# Fitting a nanobody to the strands of a DUF3592 protein

An exposed stretch of β-strands poses a mixed chemical problem: greasy side chains lie beside hydroxyls and charges of both signs, and a binder must cover the former without stranding the latter away from water. A nanobody (VHH) faced such a site on a DUF3592 domain-containing protein from Coprobacillaceae.

Target sequence: MTETTGSIINIVNTGQVITLTVKYIVDHHVYSFKEEAVLKPARQLLLFKSKRKVPVLGTLRVGQEVTVYYDEKHPSTAYLKDNAR

Starting nanobody: QLQLVESGGGLVQAGGSLRLSCTASGSSFAMGWFRQGPGKEREFVAYIRWNSGRTYYADSVKGRFTISRDNAKNTLYLQMNSLKSEDTAVYYCAAYPMEEGDDLVWGKGTRVTVSS

Folding the sequences together gives this model.
């Protein structure tokens, strides 16, 4: 797996699931993938017995740069760095 | 449709300098320059990530060319110093668009001729 910088081009939030669309460049060609943002409990969740969750990647915005791992032999096979509990 | 308009090409003596400009009609996550010399395939020159400003260069131009952008004017620049005859080419502005899909968006190109 090889590391590159990608950009979030779209964020779809259904209330329970946040889906990210990410573009990245390998050898001057554009690739993309979709991945669900992994969530963790917010520290403030306990103040109101709310089940608020926040992305482990932090605050997400369109245009944000992220680290992408991709397969050198099949660059379309890729995933986000640090999108895990 | 995102549109790109290049300017700044011309004739220059070896060792000279030129500055290319490219104005974009919309947003992209990166923009860059490619070039095509006579009888050659189009080759990468440089690109810049639009938000961070991080830059990437082909080995053949490192130390001589500087890519930059002005986010407010939506304009990409290429400062070309210490020009060589090998740099003679049509230079194309390229954009890496925010829309889904694999295609780059290309300008019409601007001709640079470096005389020896």
């Amino acid at each position: 797996m090889t590391e590159t910088t990608g950009s979030i081009i779209n964020i779809v939030n259904t209330g329970q699931v946040i889906t990210l669309t990410v573009k990245y460049i390998v050898d001057h060609h554009v690739y993309s993938f979709k991945e669900e943002a992994v969530l963790k409990p917010a520290r403030q969740l306990l103040l109101f017995k709310s089940k608020r969750k926040v992305p482990v990647l932090g605050t997400l915005r369109v245009g944000q740069e992220v680290t992408v791992y991709y397969d050198e032999k099949h660059p379309s096979t890729a995933y986000l760095k640090d999108n895990a509990r | 449709q995102l549109q790109l308009v290049e300017s700044g090409g011309g004739l220059v003596q070896a060792g000279g300098s030129l500055r290319l400009s490219c104005t974009a009609s919309g947003s992209s996550f990166a923009m860059g320059w490619f070039r095509q010399g006579p009888g050659k395939e189009r080759e990468f020159v440089a690109y810049i990530r639009w938000n961070s400003g991080r830059t990437y260069y082909a080995d053949s131009v490192k130390g001589r060319f500087t890519i930059s952008r002005d986010n407010a004017k939506n304009t990409l620049y290429l400062q070309m110093n210490s020009l060589k005859s090998e740099d003679t080419a049509v230079y194309y502005c390229a954009a890496y668009p925010m829309e889904e899909g694999d295609d780059l968006v290309w300008g019409k190109g601007t001709r640079v001729t470096v005389s020896s």

Numbering is sequential along each chain and follows no antibody scheme. All structures and binding effects here are computed estimates, presumably sensible but never measured.

At the start, the binder's CDR1 lay against target S7, K23 and I25, and its CDR2 met the region around target T5 and E65. CDR3 stretched across target I9, K23 and V30, while framework residues F34 and F44 touched target H28.

## CDR3 and the edge of CDR2

With Y56F/Y96H, the first trial predicted that the binder might well hold the target far less avidly. Binder Y56 had made no steady contact, whereas Y96 in CDR3 had rested on target I25 and V30. The variant could not be placed reliably. A smaller, more polar histidine may have covered that greasy pair poorly, though neither mutation was tested alone.

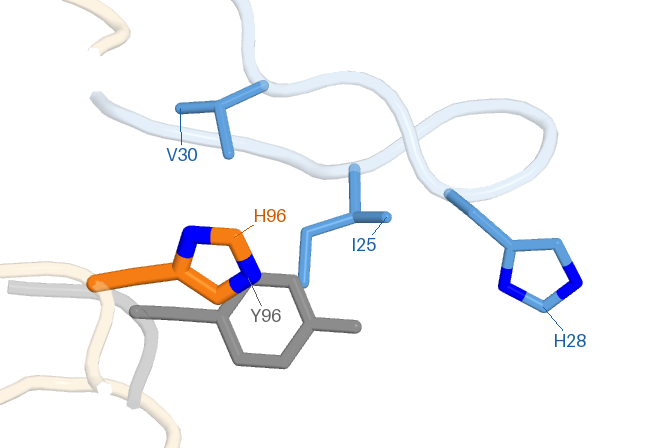
Y96H beside target I25, H28 and V30, with the old side chain gray, the new one orange and target residues blue. Only one of the repeated predictions is pictured each time, with dashes for its possible hydrogen bonds; the text goes by what most predictions agree on, which may be fewer bonds.

Y47I/P97Y probably made a worse binder, by the computed comparison. Binder Y47, at the edge of CDR2, had leaned on target I25, and the backbone of P97 had hydrogen-bonded to target K23. No dependable arrangement emerged afterwards. Either the lost ring at 47 or the added bulk at 97 could have been responsible.

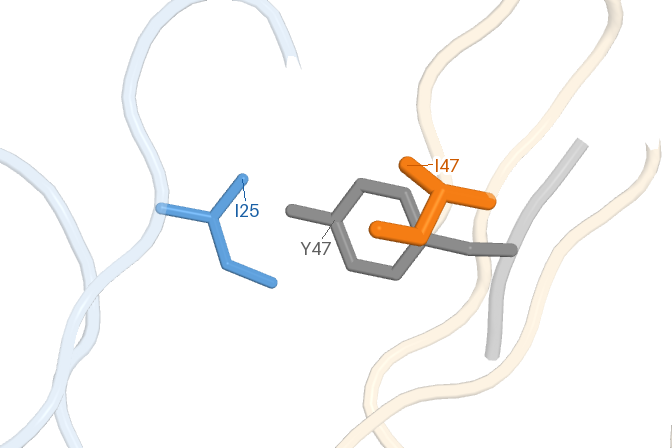
Y47I next to target I25.

Against the best design so far, still the starting one, M98V was predicted to leave a poorer binder. Binder M98 had lain against target I9, but with valine the binding geometry became uncertain. Valine is hydrophobic too, so its shorter reach or its branching near the backbone may have mattered.

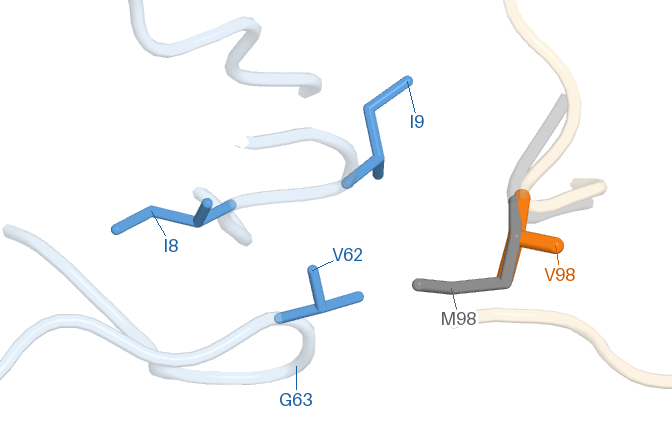
M98V with target I8, I9, V62 and G63.

## The salt bridges

With R49L/E100R, the binder was expected to bind much as before, and the pair was not kept. Binder R49 had hydrogen-bonded to target S7 and the backbone of T5 and G6, and formed a salt bridge with E65. Leucine retained only packing against T5 and E65. Binder E100 had touched target T21 and paired with K34, whereas arginine merely grazed K23. Elsewhere, binder S52 gained a backbone hydrogen bond to target E65, and M98 reached target V62. Either the salt bridges were worth little, or gains offset losses.

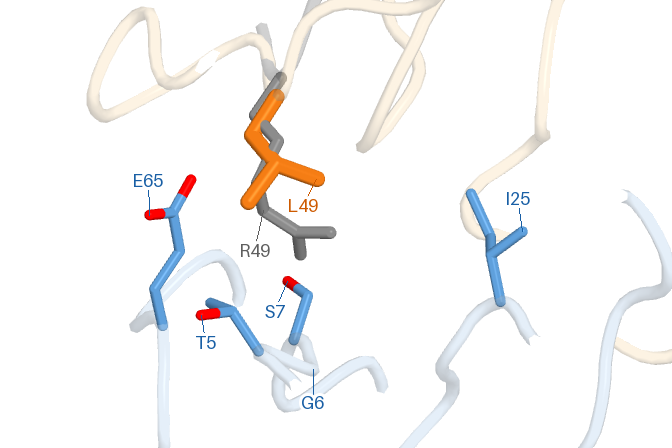
R49L among target T5, G6, S7, I25 and E65.

## Around target K23, I25 and V30

The prediction for Y96L/P97D was probably a far worse binder. The mutations removed the binder's ring over target I25 and V30 and the proline whose backbone met target K23, leaving no trustworthy placement. Aspartate might seem a natural partner for that lysine, but nothing indicated that they paired.

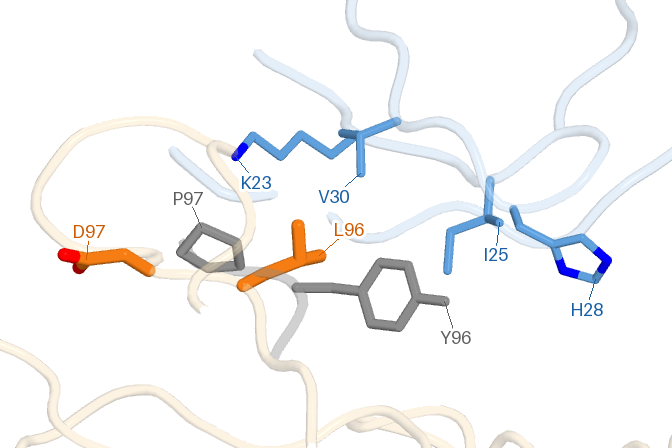
Y96L/P97D laid onto the earlier design's pose, with target K23, I25, H28 and V30.

Compared with the best design so far, A30Y was predicted to bind much more poorly. Binder A30 in CDR1 had only brushed target I25, and the variant had no clear seat on the target. There may have been no room for a tyrosine ring.

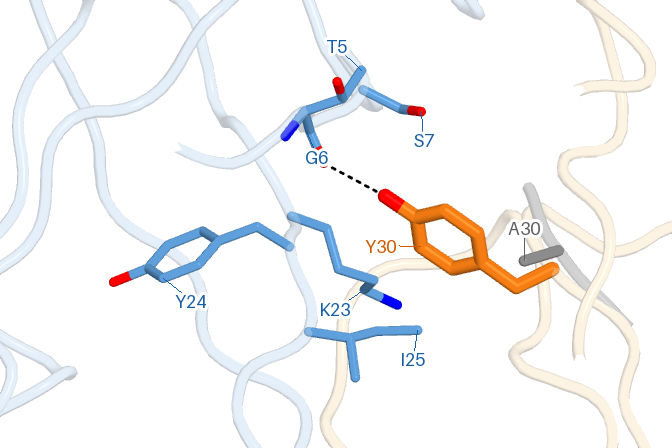
A30Y near target S7, K23, Y24 and I25.

With Y96L alone, modelled binding was far weaker, and the complex was again ill defined. This mutation therefore did not need P97D to do harm. Since leucine is also greasy, target I25 and V30 seemed to favor something more specific, perhaps the broad, flat face of tyrosine.

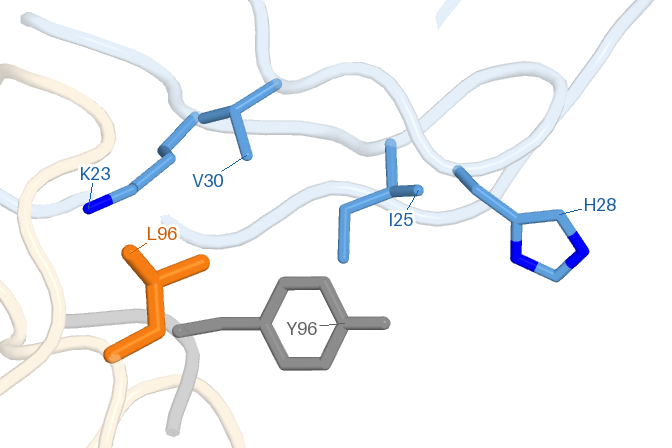
Y96L beside target K23, I25, H28 and V30.

P97W was computed to be, in all likelihood, a much worse binder. Proline had engaged target K23 through its backbone, and no credible contacts could be assigned to tryptophan. So large a ring may have pushed that backbone out of position.

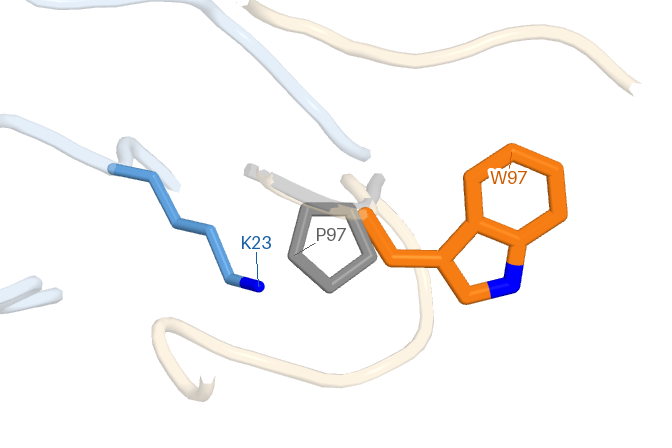
P97W laid onto the earlier design's pose, next to target K23.

Set against the best design so far, L104F was predicted to weaken binding. Binder L104, late in CDR3, had skimmed target H28 and V30. A larger side chain can fill such a gap, but this variant's position was unresolved, so the contacts offered no explanation.

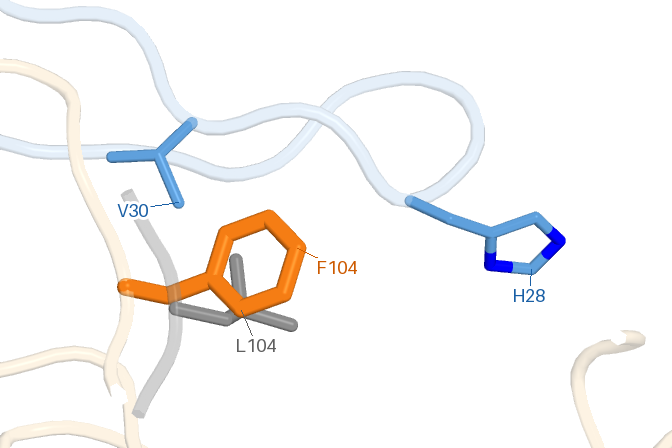
L104F near target H28 and V30.

## Along CDR3 and CDR2

With M98L/E99F, the prediction suggested a less avid binder. Binder M98 had covered target I9, and the backbone of E99 had hydrogen-bonded to target K23. Neither contact could be confirmed afterwards. The result echoed M98V, although replacing an acid with phenylalanine near a lysine could equally have been the cause.

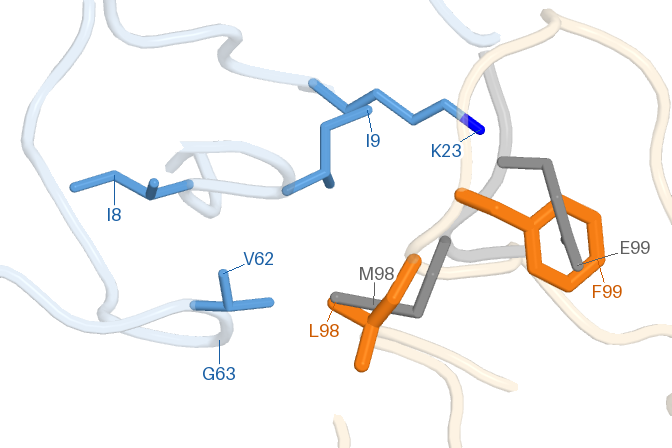
M98L/E99F with target I9, K23 and V62.

Y47G/E99A probably gave a far worse binder in the calculations, with no settled orientation. Glycine removed the binder side chain that had met target I25, and may have loosened its own strand. Alanine could in principle have kept the backbone bond from position 99 to target K23, but the effects were not separated.

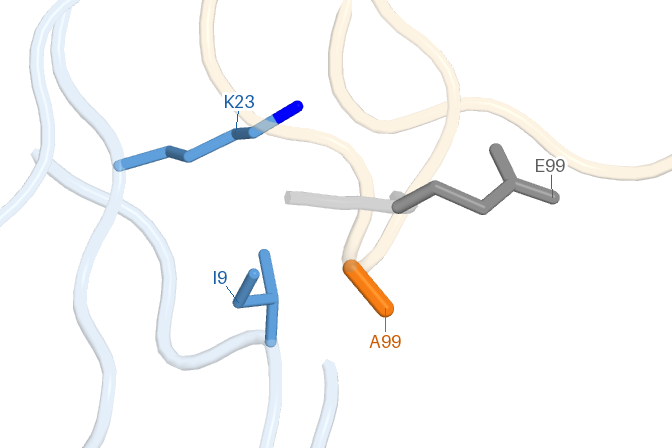
E99A laid onto the earlier design's pose, with target I9 and K23.

Relative to the best design so far, Y96N/D102F was predicted to leave a much poorer binder. Binder Y96 had covered target I25 and V30, while D102 had scarcely reached V30. No reliable complex resulted. Losing the tyrosine could have sufficed, so little was learned about position 102.

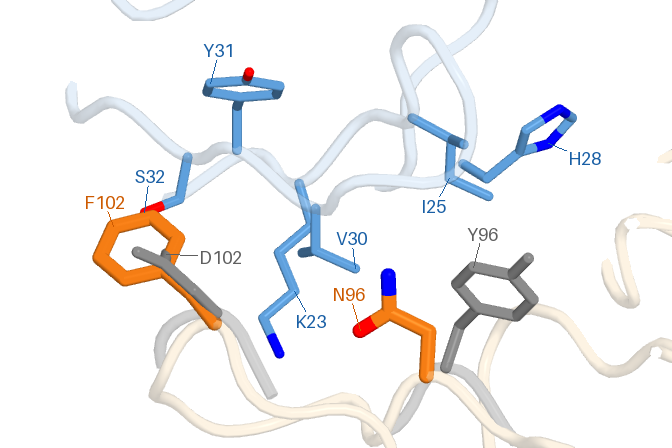
Y96N/D102F laid onto the earlier design's pose, near target K23, I25, H28 and V30.

With S52Y, the binder was expected to hold on less tightly. Binder S52 in CDR2 had hydrogen-bonded to target E65, and the variant's placement was doubtful. Tyrosine also carries a hydroxyl, but perhaps too far from the backbone to serve the same carboxylate.

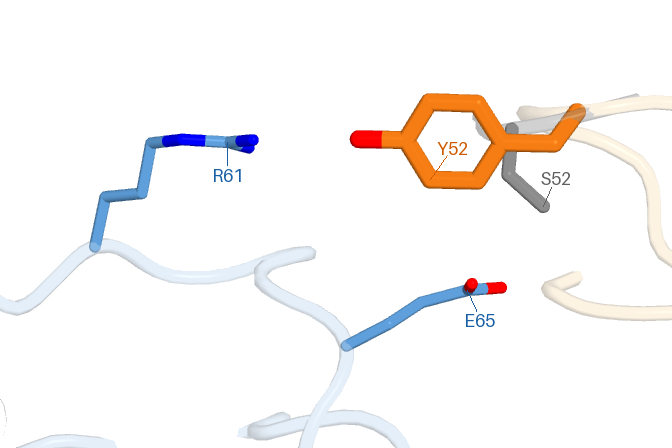
S52Y beside target R61 and E65.

D102V was computed to be probably a better binder, and it became the best design so far. Where aspartate had only grazed target V30, binder V102 made a backbone hydrogen bond to target K23. Binder G101 lost its own bond to that lysine, and E100 gained contact with target I9. Because the new bond used the main chain, valine plausibly acted by reshaping the loop.

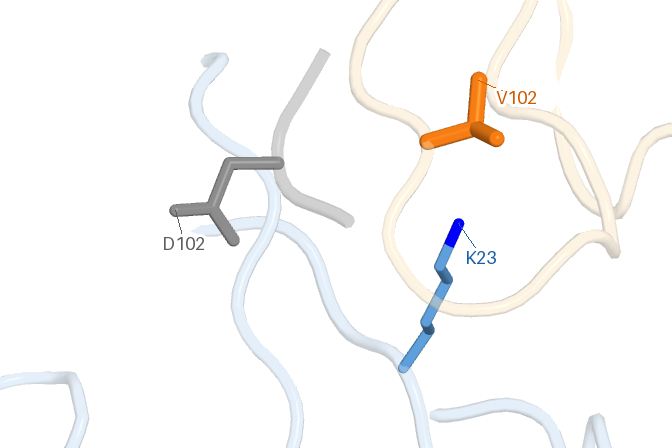
D102V and target K23, with the old binder laid onto the new pose.

## From target E65 across to K23

Against the D102V design, R49M was predicted to strengthen binding, and it too was carried forward. Methionine kept the packing against target T5 and E65, while giving up the salt bridge to E65 and the hydrogen bonds to S7 and the T5 backbone. Binder S52 gained a backbone hydrogen bond to target E65, as it had with R49L/E100R. Arginine's polar bonds may not have repaid the cost of shedding water. Leucine might earlier have brought a similar benefit that E100R masked.

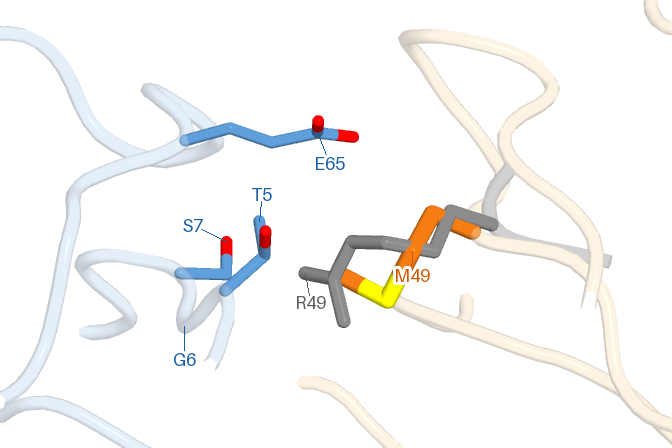
R49M among target T5, G6, S7 and E65.

With F29I added to R49M/D102V, modelled binding became less avid. Binder F29 had spread across target S7, K23, Y24 and I25, whereas isoleucine reached only S7 and K23. The ring's breadth apparently helped it span this surface.

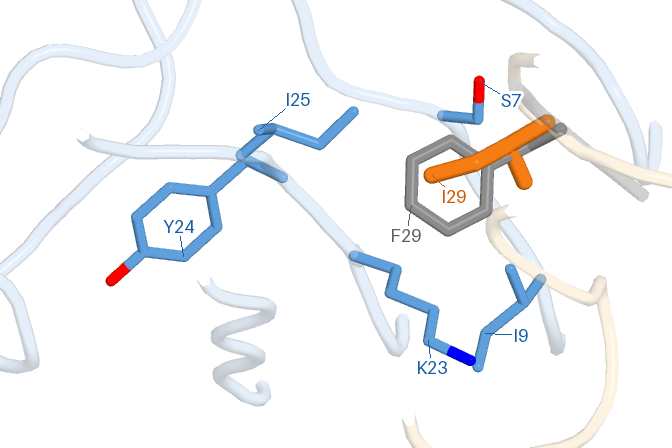
F29I against target S7, K23, Y24 and I25.

S52H/L104N probably made a worse binder, according to the prediction. Binder H52 kept the backbone bond to target E65 and leaned on that residue, but lost serine's side-chain hydrogen bond. N104, like leucine, hardly met target H28 and V30. Binder F29 gained contact with target V30 and M49 with target G6, yet V102 lost its bond to target K23. The lost bonds may have outweighed the added packing, though neither mutation could be blamed alone.

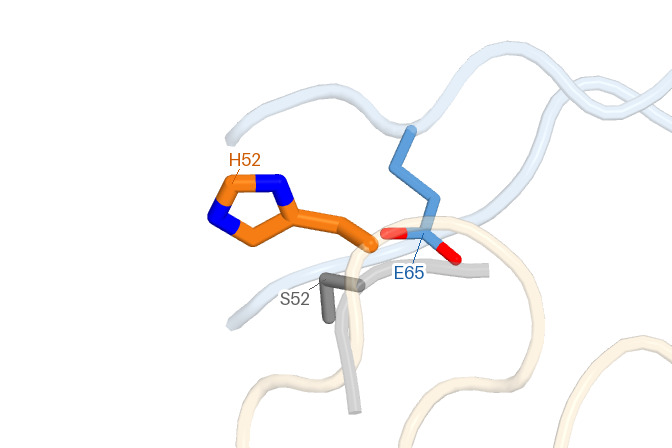
S52H next to target E65.

Against the best design so far, N51A/P97A was predicted to leave a better binder, and both mutations were kept. Binder A51 gave up asparagine's hydrogen bond to the backbone of target G63, retained its backbone bond to E65 and now nestled against that glutamate. A97 preserved the backbone bond to target K23, and binder D103 gained contact with target V30. Small side chains may have let both loops settle closer, but their separate contributions remained unknown.

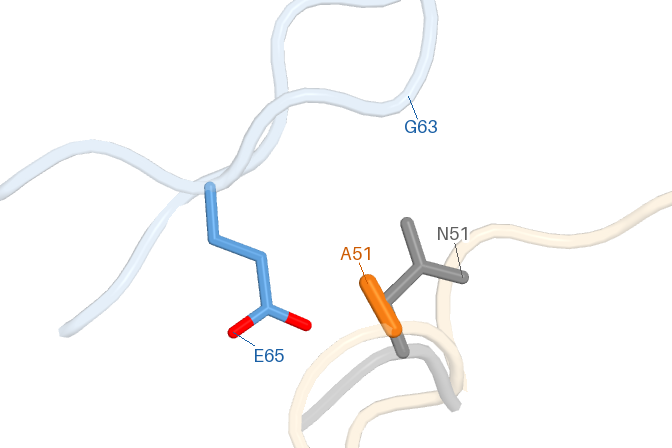
N51A with target G63 and E65.

## The whole interface

The best design overall carried R49M/N51A/P97A/D102V. It was predicted to bind far better than the start, and its interface was modelled with confidence.

Final nanobody: QLQLVESGGGLVQAGGSLRLSCTASGSSFAMGWFRQGPGKEREFVAYIMWASGRTYYADSVKGRFTISRDNAKNTLYLQMNSLKSEDTAVYYCAAYAMEEGVDLVWGKGTRVTVSS

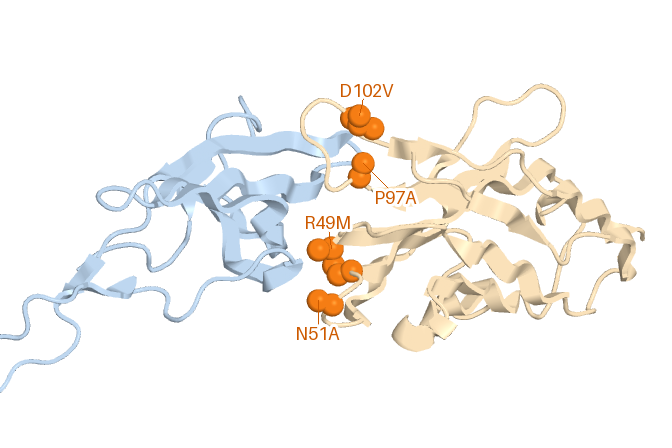
The final complex, with the target pale blue, the binder pale orange and the side chains changed from the start as orange spheres.

The predictions favored aromatic cover for target I25 and its neighbors, most clearly from binder Y96 and F29, and less certainly from Y47. Methionine at 98 was preferred against target I9. Binder F34 and F44 stayed on target H28 but were never varied, and E100 kept its salt bridge to target K34, whose value was not isolated.

Target K23 was best served by the binder's backbone at 97, 99 and 102, with alanine accepted at 97 and valine preferred to aspartate at 102. Around target E65, the predictions favored neutral methionine at binder position 49, a small residue at 51 and serine at 52. They argued against bulky rings at 30, 52 and 97, phenylalanine at 104, a shorter branched chain at 98, and trading the rings at 29 or 96 for aliphatic side chains.